The target is the acylphosphatase-like domain of MJ0553, a protein from the archaeon Methanocaldococcus jannaschii. The site lies mostly along its C-terminal portion, taking in an exposed strand and the tail that follows it. The binder is a 126-residue nanobody. All structures and outcomes here are computed predictions, with no binding measurements behind them.

Target sequence: TYELIIYGRVQHVGFRDRIEHIGRGLGISGVVYNHKDGTVRILANFDDEEIKELFKKSIKALEKKDKLIKIEKIEEKELNAYIEFPEGISRLSSDDILE

Starting nanobody: EVQLVESGGGVVQPGGSLRLSCAASGFAIGSSNMYWYRQAAGIERELIASISSQGIKLYVDSVKGRFTISRDNSENTMYLQMNSLRAEDTGLYYCAKSDKFALTVESAPPSYMDVWGQGTLVTVSS

Modelled complex:
């Protein structure tokens, strides 16, 4: 399971809805949420490296489609844990998440 | 009034199986974020698995593929099915709840849990 950390002007600009759409179109299971530090976080399982790179590329392309979205950096971290998601990629409320 | 009671611990051989139960009272388990922690001798409690109110399950790498977390809302009980047990799985197993869900191991320190059970002992020895 991977964590993607997306920096920039990414909160409150419709970004999570667009990520949800992209991820479901690629068959990715996971969650996307706003973090209190201003980033958007994605936790997801990927079938292979090609799907993961296509997902990141598709997210970065949103900057060209929507001037409100600015992506400064996408960091990637493989977690020391495995997460099972009950459905495809979906939004979580930051109010429901521990730090 | 809120209470968690673990059961199902015991002595098993390596490669064996156990099923732990965490019976909840005073709240509905299906609307809560529930956690299993384990504490080996001389070690701090460590998260091993969790299940969110929405059904998101987390397993640490050391138990992935061997342990399965589940819940039965009609019995108000959470379970941990432990297969292929190893000596390093020996310890006290605690269930816990929180109003919020930890999406990483680092965001689930024991101090963030609202309620703890008393623990059930699992010993894996030949």
């Amino acid at each position: 399971t991977y964590e993607l950390i997306i920096y920039g002007r990414v909160q409150h600009v419709g970004f999570r809805d667009r990520i949800e759409h992209i991820g479901r179109g690629l068959g990715i299971s996971g969650v996307v949420y706003n973090h209190k530090d201003g980033t958007v976080r994605i936790l997801a399982n990927f079938d292979d490296e090609e799907i993961k790179e296509l997902f990141k590329k598709s997210i970065k392309a949103l900057e060209k489609k929507d001037k409100l979205i600015k992506i400064e950096k996408i960091e990637e971290k493989e977690l020391n844990a495995y997460i099972e998601f009950p459905e495809g990629i979906s939004r979580l409320s930051s109010d429901d998440i521990l730090e | 009034e809120v209470q968690l009671v673990e059961s199902g611990g015991g002595v098993v051989q390596p490669g064996g199986s156990l099923r732990l139960s965490c019976a909840a009272s005073g709240f509905a388990i299906g609307s809560s974020n529930m956690y299993w922690y384990r504490q080996a001798a001389g070690i701090e409690r460590e998260l091993i698995a969790s299940i969110s109110s929405q059904g998101i399950k987390l397993y640490v790498d050391s138990v992935k593929g061997r342990f399965t977390i589940s819940r039965d809302n009609s019995e108000n009980t959470m379970y941990l099915q432990m297969n292929s047990l190893r000596a390093e799985d020996t310890g006290l197993y605690y269930c816990a709840k929180s109003d919020k869900f930890a999406l990483t191991v680092e965001s689930a320190p024991p101090s963030y849990m609202d309620v703890w059970g008393q623990g059930t002992l699992v010993t894996v020895s030949s």

Residues are numbered sequentially along each chain, not by an antibody scheme. At the start, the nanobody's CDR2 pairs backbone to backbone with target Y82 and E84, while CDR3 does the same with target D96 and L98. Every substitution is in the nanobody, and each variant is built on and compared with the reference, meaning the best design so far.

The first variant combines K100R and F101Y in CDR3. K100 rests against target D96, I97 and L98, and F101 makes the backbone hydrogen bonds to D96 and L98. It seems that the pair, placed in the reference, is inconsequential for predicted binding, and it is not kept. Y101 retains both bonds, while R100 loses target I97 and binder I56 loses target P86. Both substitutions are conservative, which may be why so little changes.

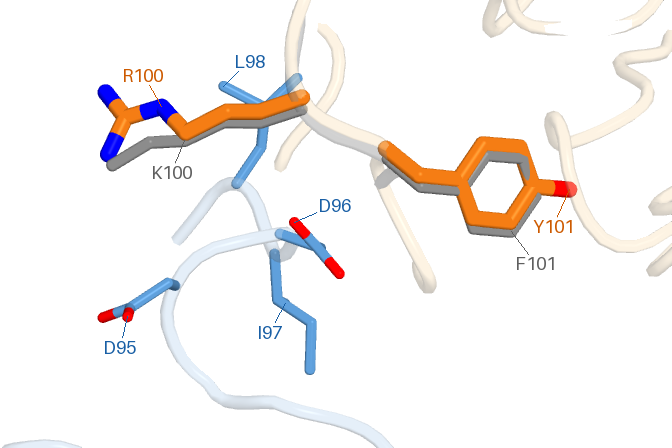
K100R and F101Y beside target D95 to L98, with old side chains in gray, new ones in orange and target residues in blue. Here and below, any dashes link polar atoms that lie close in one sampled model; the text follows the consensus of the predictions, so the two can differ.

K100R is next paired with Y112S, which replaces a CDR3 ring lying against target L98. Engineered into the reference, the two are predicted to tighten binding, and this variant becomes the reference. R100 touches target D96, I97 and L98 as the lysine did, and S112 still meets L98. These unchanged partners do not explain the gain, and neither substitution can be credited alone.

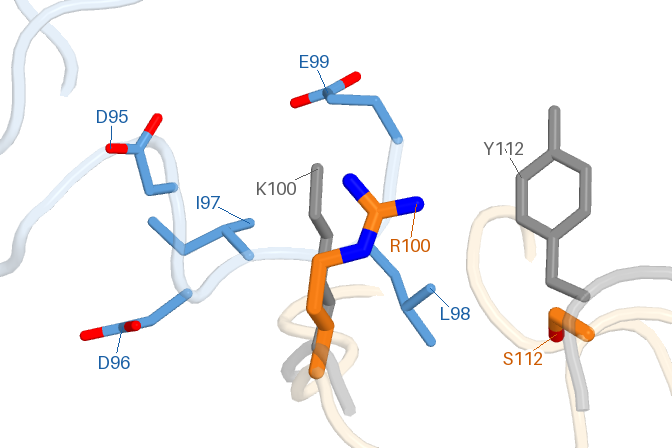
K100R and Y112S with target D95 to E99.

S107A removes the hydroxyl from a CDR3 serine that sits against target L98 and E99. Under this variant, interaction with the target is expected to be essentially unaffected, so the reference stands. Alanine keeps both neighbors, suggesting that the hydroxyl is dispensable. Elsewhere, binder E106 gains a hydrogen bond to target N80, but binder R100 approaches the like charge of target K36 and binder L103 loses target L92.

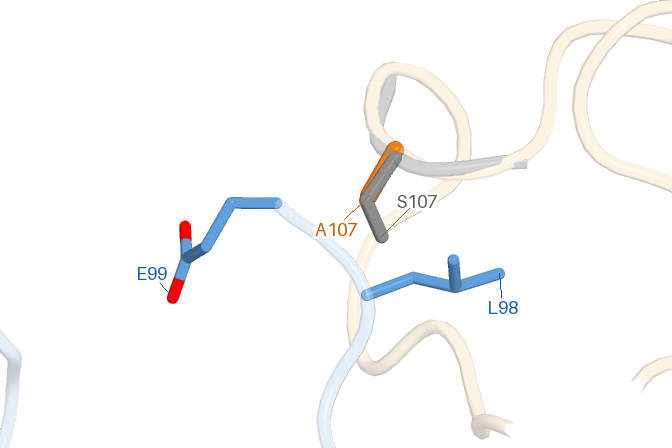
S107A next to target L98 and E99.

Another variant brings together L58M, A102L, S107K and S112Y. L58 in CDR2 contacts target A81 and I83; the other three, in CDR3, all touch target L98, with S107 also reaching E99. Carrying these substitutions, the modelled complex appears less stable than the reference, and they are dropped. M58 and L102 keep the old partners, and binder D61 gains a backbone bond to target N80. However, K107 touches only E99, Y112 merely grazes L98, and binder R100 loses target I97. Several larger side chains around L98 may fit poorly together, though no single one can be blamed.

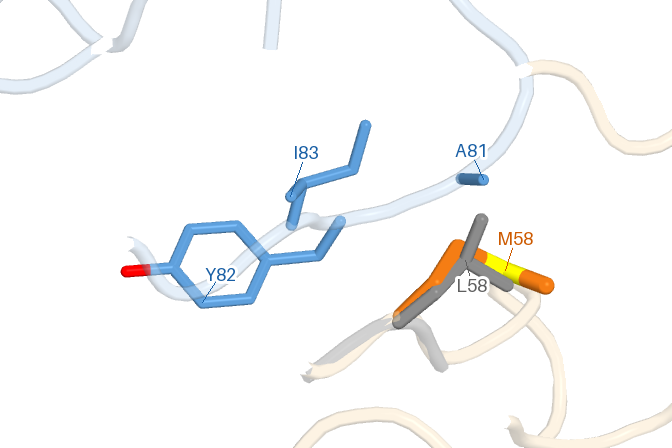
L58M with target A81, Y82 and I83.

Q54L and L103I alter both loops. Q54 in CDR2 only brushes target P86 and L92, whereas L103 in CDR3 sits in a hydrophobic cluster of target Y33, L43, L92 and I97. Seemingly, this variant's predicted affinity is lower than that of the reference, which stays. I103 holds only L43, and L54 remains peripheral. Binder R100 trades target D96 and I97 for a salt bridge to E99, binder F101 takes up those two contacts, and binder I56 loses target L92. Isoleucine branches closer to the backbone than leucine and may fill the cluster less well, although its effect is not isolated.

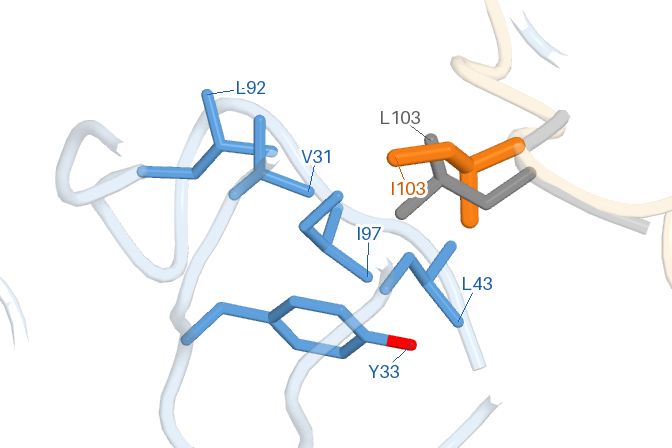
L103I among target V31, Y33, L43, L92 and I97.

Within CDR3, L103I is then combined with S98G, A102P and S107Q. Binder S98 has a glancing contact with target L98, A102 lies against that same leucine, and S107 touches it and E99. It seems that this set is unfavorable to predicted binding, and it is not carried forward. I103 keeps target Y33, L43 and I97 but misses L92. P102 still meets L98, Q107 only skims the tail, and G98 has no steady partner. Binder Q54 gains a hydrogen bond to target D96 and binder K57 a salt bridge to target E84, while binder I56, Y59 and R100 each lose some packing. Isoleucine may again be a poor fit, but glycine and proline could also disturb the loop's shape.

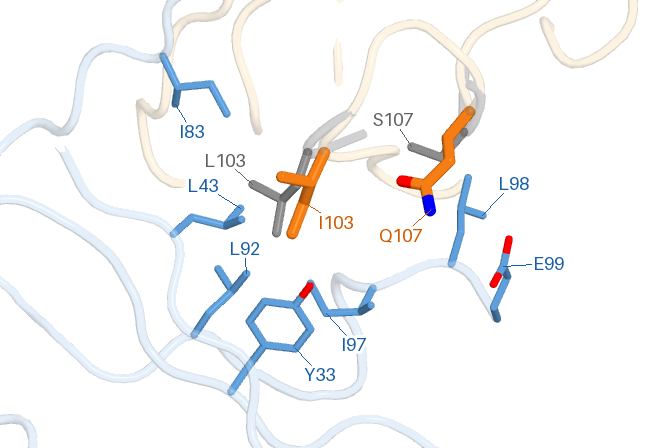
L103I and S107Q with target Y33, L43, I83, L92 and I97 to E99.

G55A adds a methyl group in CDR2, where glycine lies just within reach of target E84 and P86. Engineered into the reference, it preserves predicted binding without improving it, and is set aside. Alanine touches the same residues just as lightly, so there is probably room for the methyl but little for it to grip.

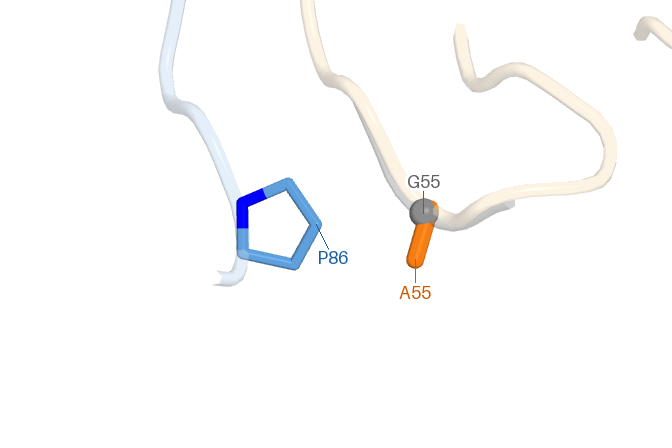
G55A near target P86.

The next variant joins Q54K with G55A, F101Y and S107A. Q54 and G55 lie at the fringe near target P86, F101 bonds to the backbone of target D96 and L98, and S107 contacts target L98 and E99. Under this variant, interaction with the target is predicted to be favored, and all four substitutions enter the reference. Contacts hardly change, except that K54 also brushes target R91, so they offer no clear explanation. The other three substitutions made little difference earlier, but Q54K is not tested alone and the gain belongs to the set.

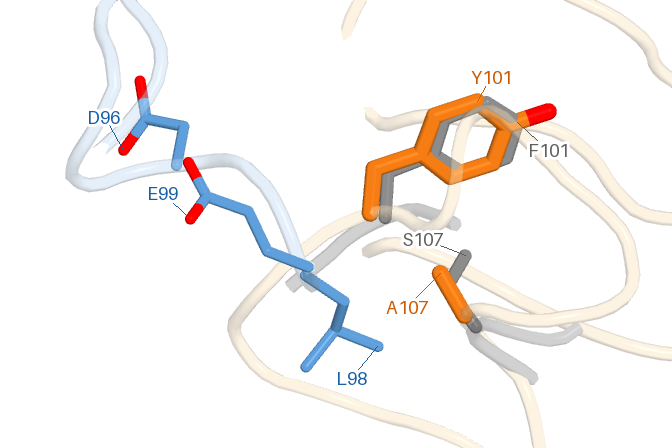
F101Y and S107A with target D96, L98 and E99.

P109R replaces a CDR3 proline that has no lasting contact with the target. Carrying it, the modelled complex appears more stable than the reference, and the substitution is kept. R109 donates a hydrogen bond to the backbone of target E99, the last residue of the chain shown. The long side chain probably bridges a gap that proline cannot, and its positive charge suits this acidic tail. Removing proline's constraint on the loop may also contribute.

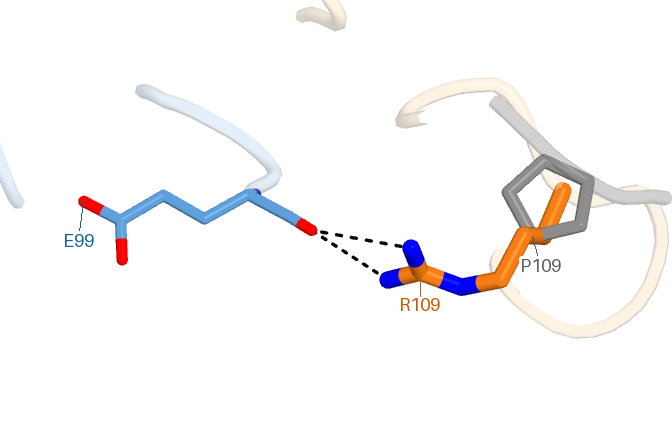
P109R and target E99.

Y101F restores the phenylalanine at a position whose backbone pairs with target D96 and L98. Seemingly, this variant's computed affinity is about the same as that of the reference, so tyrosine stays. F101 keeps both bonds and settles against target L92, D96 and I97. Binder K54, R100 and E106 also gain contacts, with no evident benefit. The backbone pairing, which either aromatic residue provides, probably matters more than the hydroxyl.

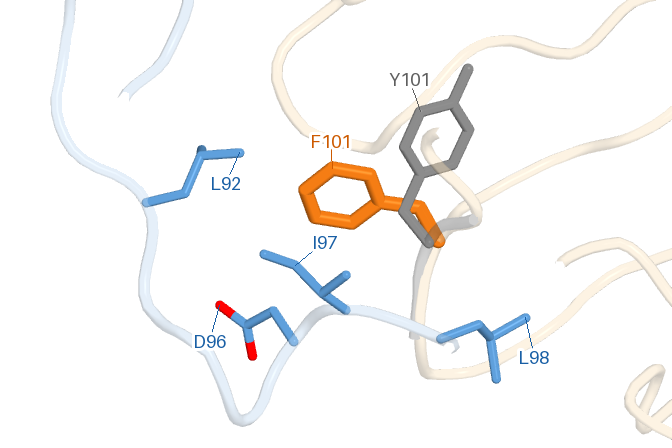
Y101F with target L92, D96, I97 and L98.

L58Q and R100M come together. L58 covers target A81 and I83 on the strand, and R100 lies along target D96, I97 and L98. Placed in the reference, the pair seems unfavorable to predicted binding and is discarded. Both new residues keep the old partners, which points to chemistry as the likely cause. Glutamine puts a polar amide on a hydrophobic patch, and methionine removes a positive charge beside the acidic tail. Either or both could be responsible.

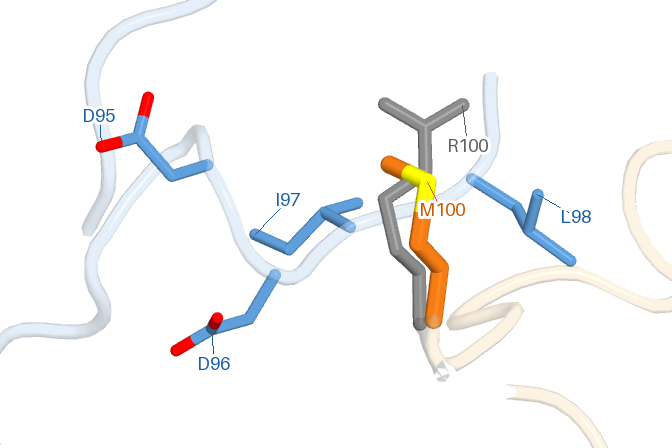
R100M alongside target D95 to L98.

A55Y, R100E, L103Y and A107F form the next variant. A55 lightly touches target E84 and P86, R100 and A107 lie on the target's tail, and L103 occupies the hydrophobic cluster. Engineered into the reference, these substitutions are predicted to loosen binding, and none is kept. Y55 now leans on target P86, but E100 loses target I97, Y103 loses Y33, F107 loses L98, and binder I56 loses L92. A carboxylate near target D96 may be repelled, and the rings at binder positions 103 and 107 may be too bulky. Their separate effects are unknown.

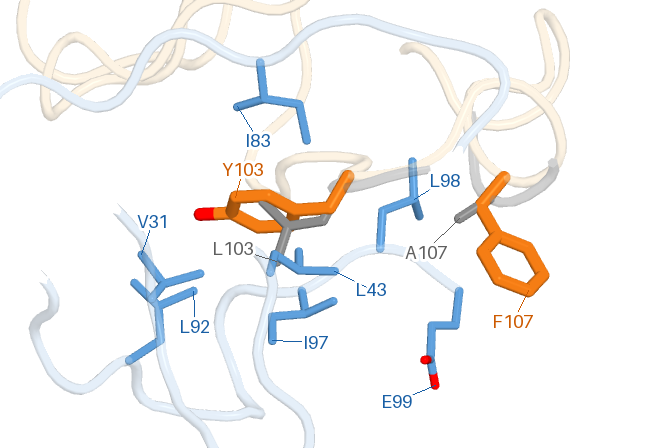
L103Y and A107F with target V31, L43, I83, L92 and I97 to E99.

K54R changes a CDR2 lysine in slight contact with target P86, R91 and L92. Under this variant, interaction with the target is expected to be largely unaffected, and lysine remains. R54 forms a salt bridge with target E87, bonds to the backbone of R91 and rests on L92, while binder R100 gains a bond to the backbone of target I97. Polar contacts at the rim may do little more than repay the cost of shedding water and fixing a flexible side chain.

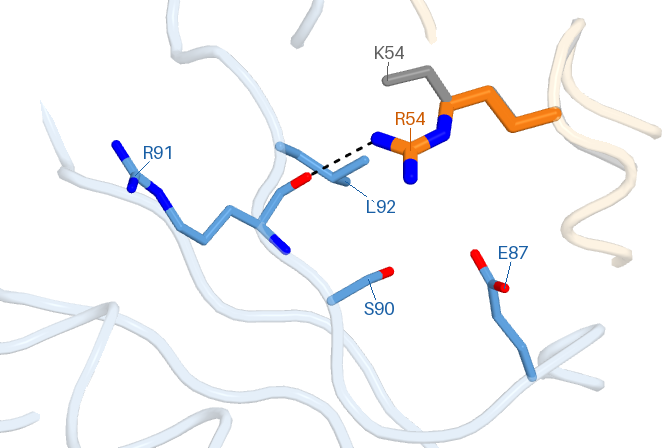
K54R with target E87, S90, R91 and L92.

R100K returns the starting lysine to the position that contacts target D96, I97 and L98. Carrying it, the modelled complex appears about as stable as the reference, which keeps arginine. Lysine touches the same residues, suggesting that either long, positively charged side chain serves here.

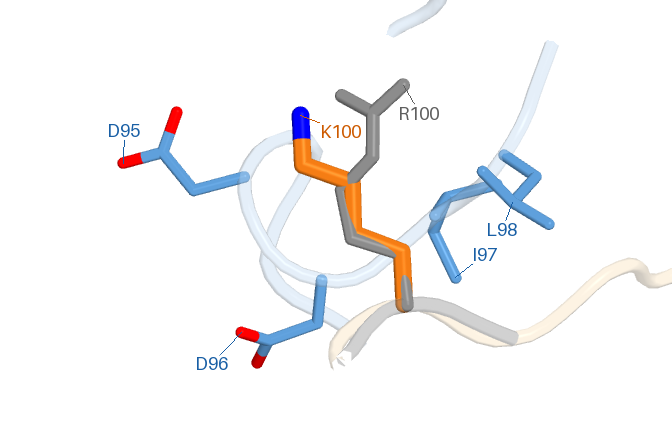
R100K beside target D95 to L98.

A107M lengthens a CDR3 side chain that sits against target L98 and E99. Seemingly, this variant's predicted affinity matches that of the reference, and alanine stays. M107 shifts onto target I97 and L98. Binder L103 and T104 pick up target V31 and L79, respectively, and binder R100 bonds to the backbone of target I97, but binder I56 and A102 lose target L92 and L98. The gains and losses may roughly cancel.

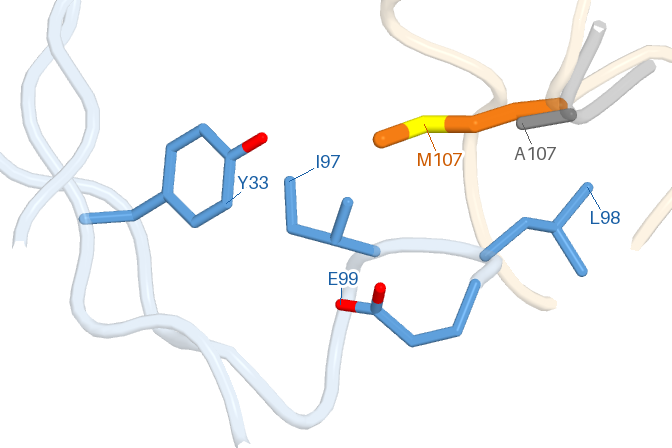
A107M with target Y33, I97, L98 and E99.

S112Y puts the starting tyrosine back in place of a serine that touches target L98. It seems that this substitution is inconsequential for predicted binding, and the reference is unchanged. Y112 also contacts L98, and binder K54 settles against target L92. Position 112 apparently accepts either size in this background, so the earlier gain from K100R with Y112S remains unexplained.

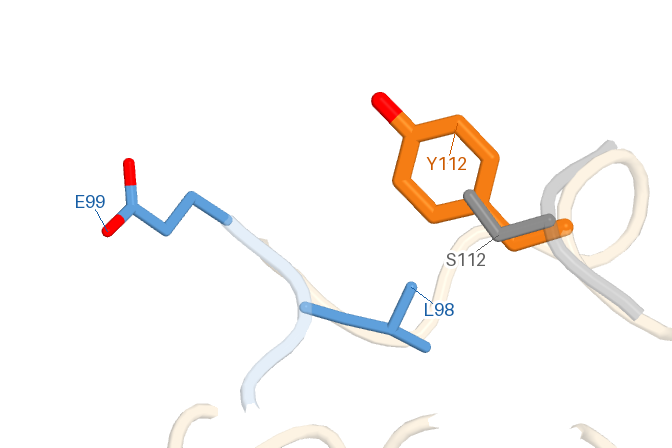
S112Y near target L98 and E99.

The best design overall is the reference established by P109R. It carries Q54K, G55A, K100R, F101Y, S107A, P109R and Y112S, and is predicted to bind far better than the starting nanobody, with moderate confidence in the modelled interface.

Final nanobody: EVQLVESGGGVVQPGGSLRLSCAASGFAIGSSNMYWYRQAAGIERELIASISSKAIKLYVDSVKGRFTISRDNSENTMYLQMNSLRAEDTGLYYCAKSDRYALTVEAARPSSMDVWGQGTLVTVSS

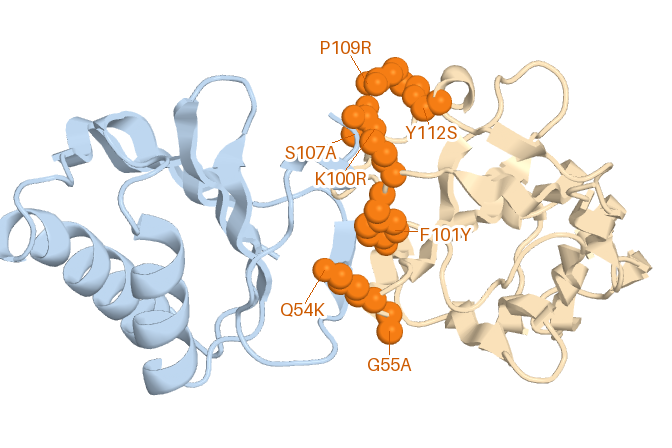
The final complex, with the target in pale blue, the nanobody in pale orange and side chains that differ from the start as orange spheres.

The predictions favor a binder that holds both the target's exposed strand and its tail through backbone pairing. On the strand, binder K57 and Y59 pair with target E84 and Y82, with a hydrophobic leucine at binder position 58 over target A81 and I83, and support from binder I56, D61 and K64. On the tail, binder position 101 pairs with target D96 and L98 and can be phenylalanine or tyrosine. Leucine at binder position 103 fills the cluster of target Y33, L43, L92 and I97. The acidic tail appears to suit positive charge: lysine or arginine at binder position 100, and arginine at 109, the only substitution to improve predicted binding on its own.

Binder positions 54, 55, 107 and 112 tolerate some variety, and extra contacts there need not help. The predictions argue against isoleucine or tyrosine at 103, a neutral or acidic residue at 100, a polar residue at 58, and several bulky additions around target L98 at once, though each of these cautions comes from variants with more than one substitution.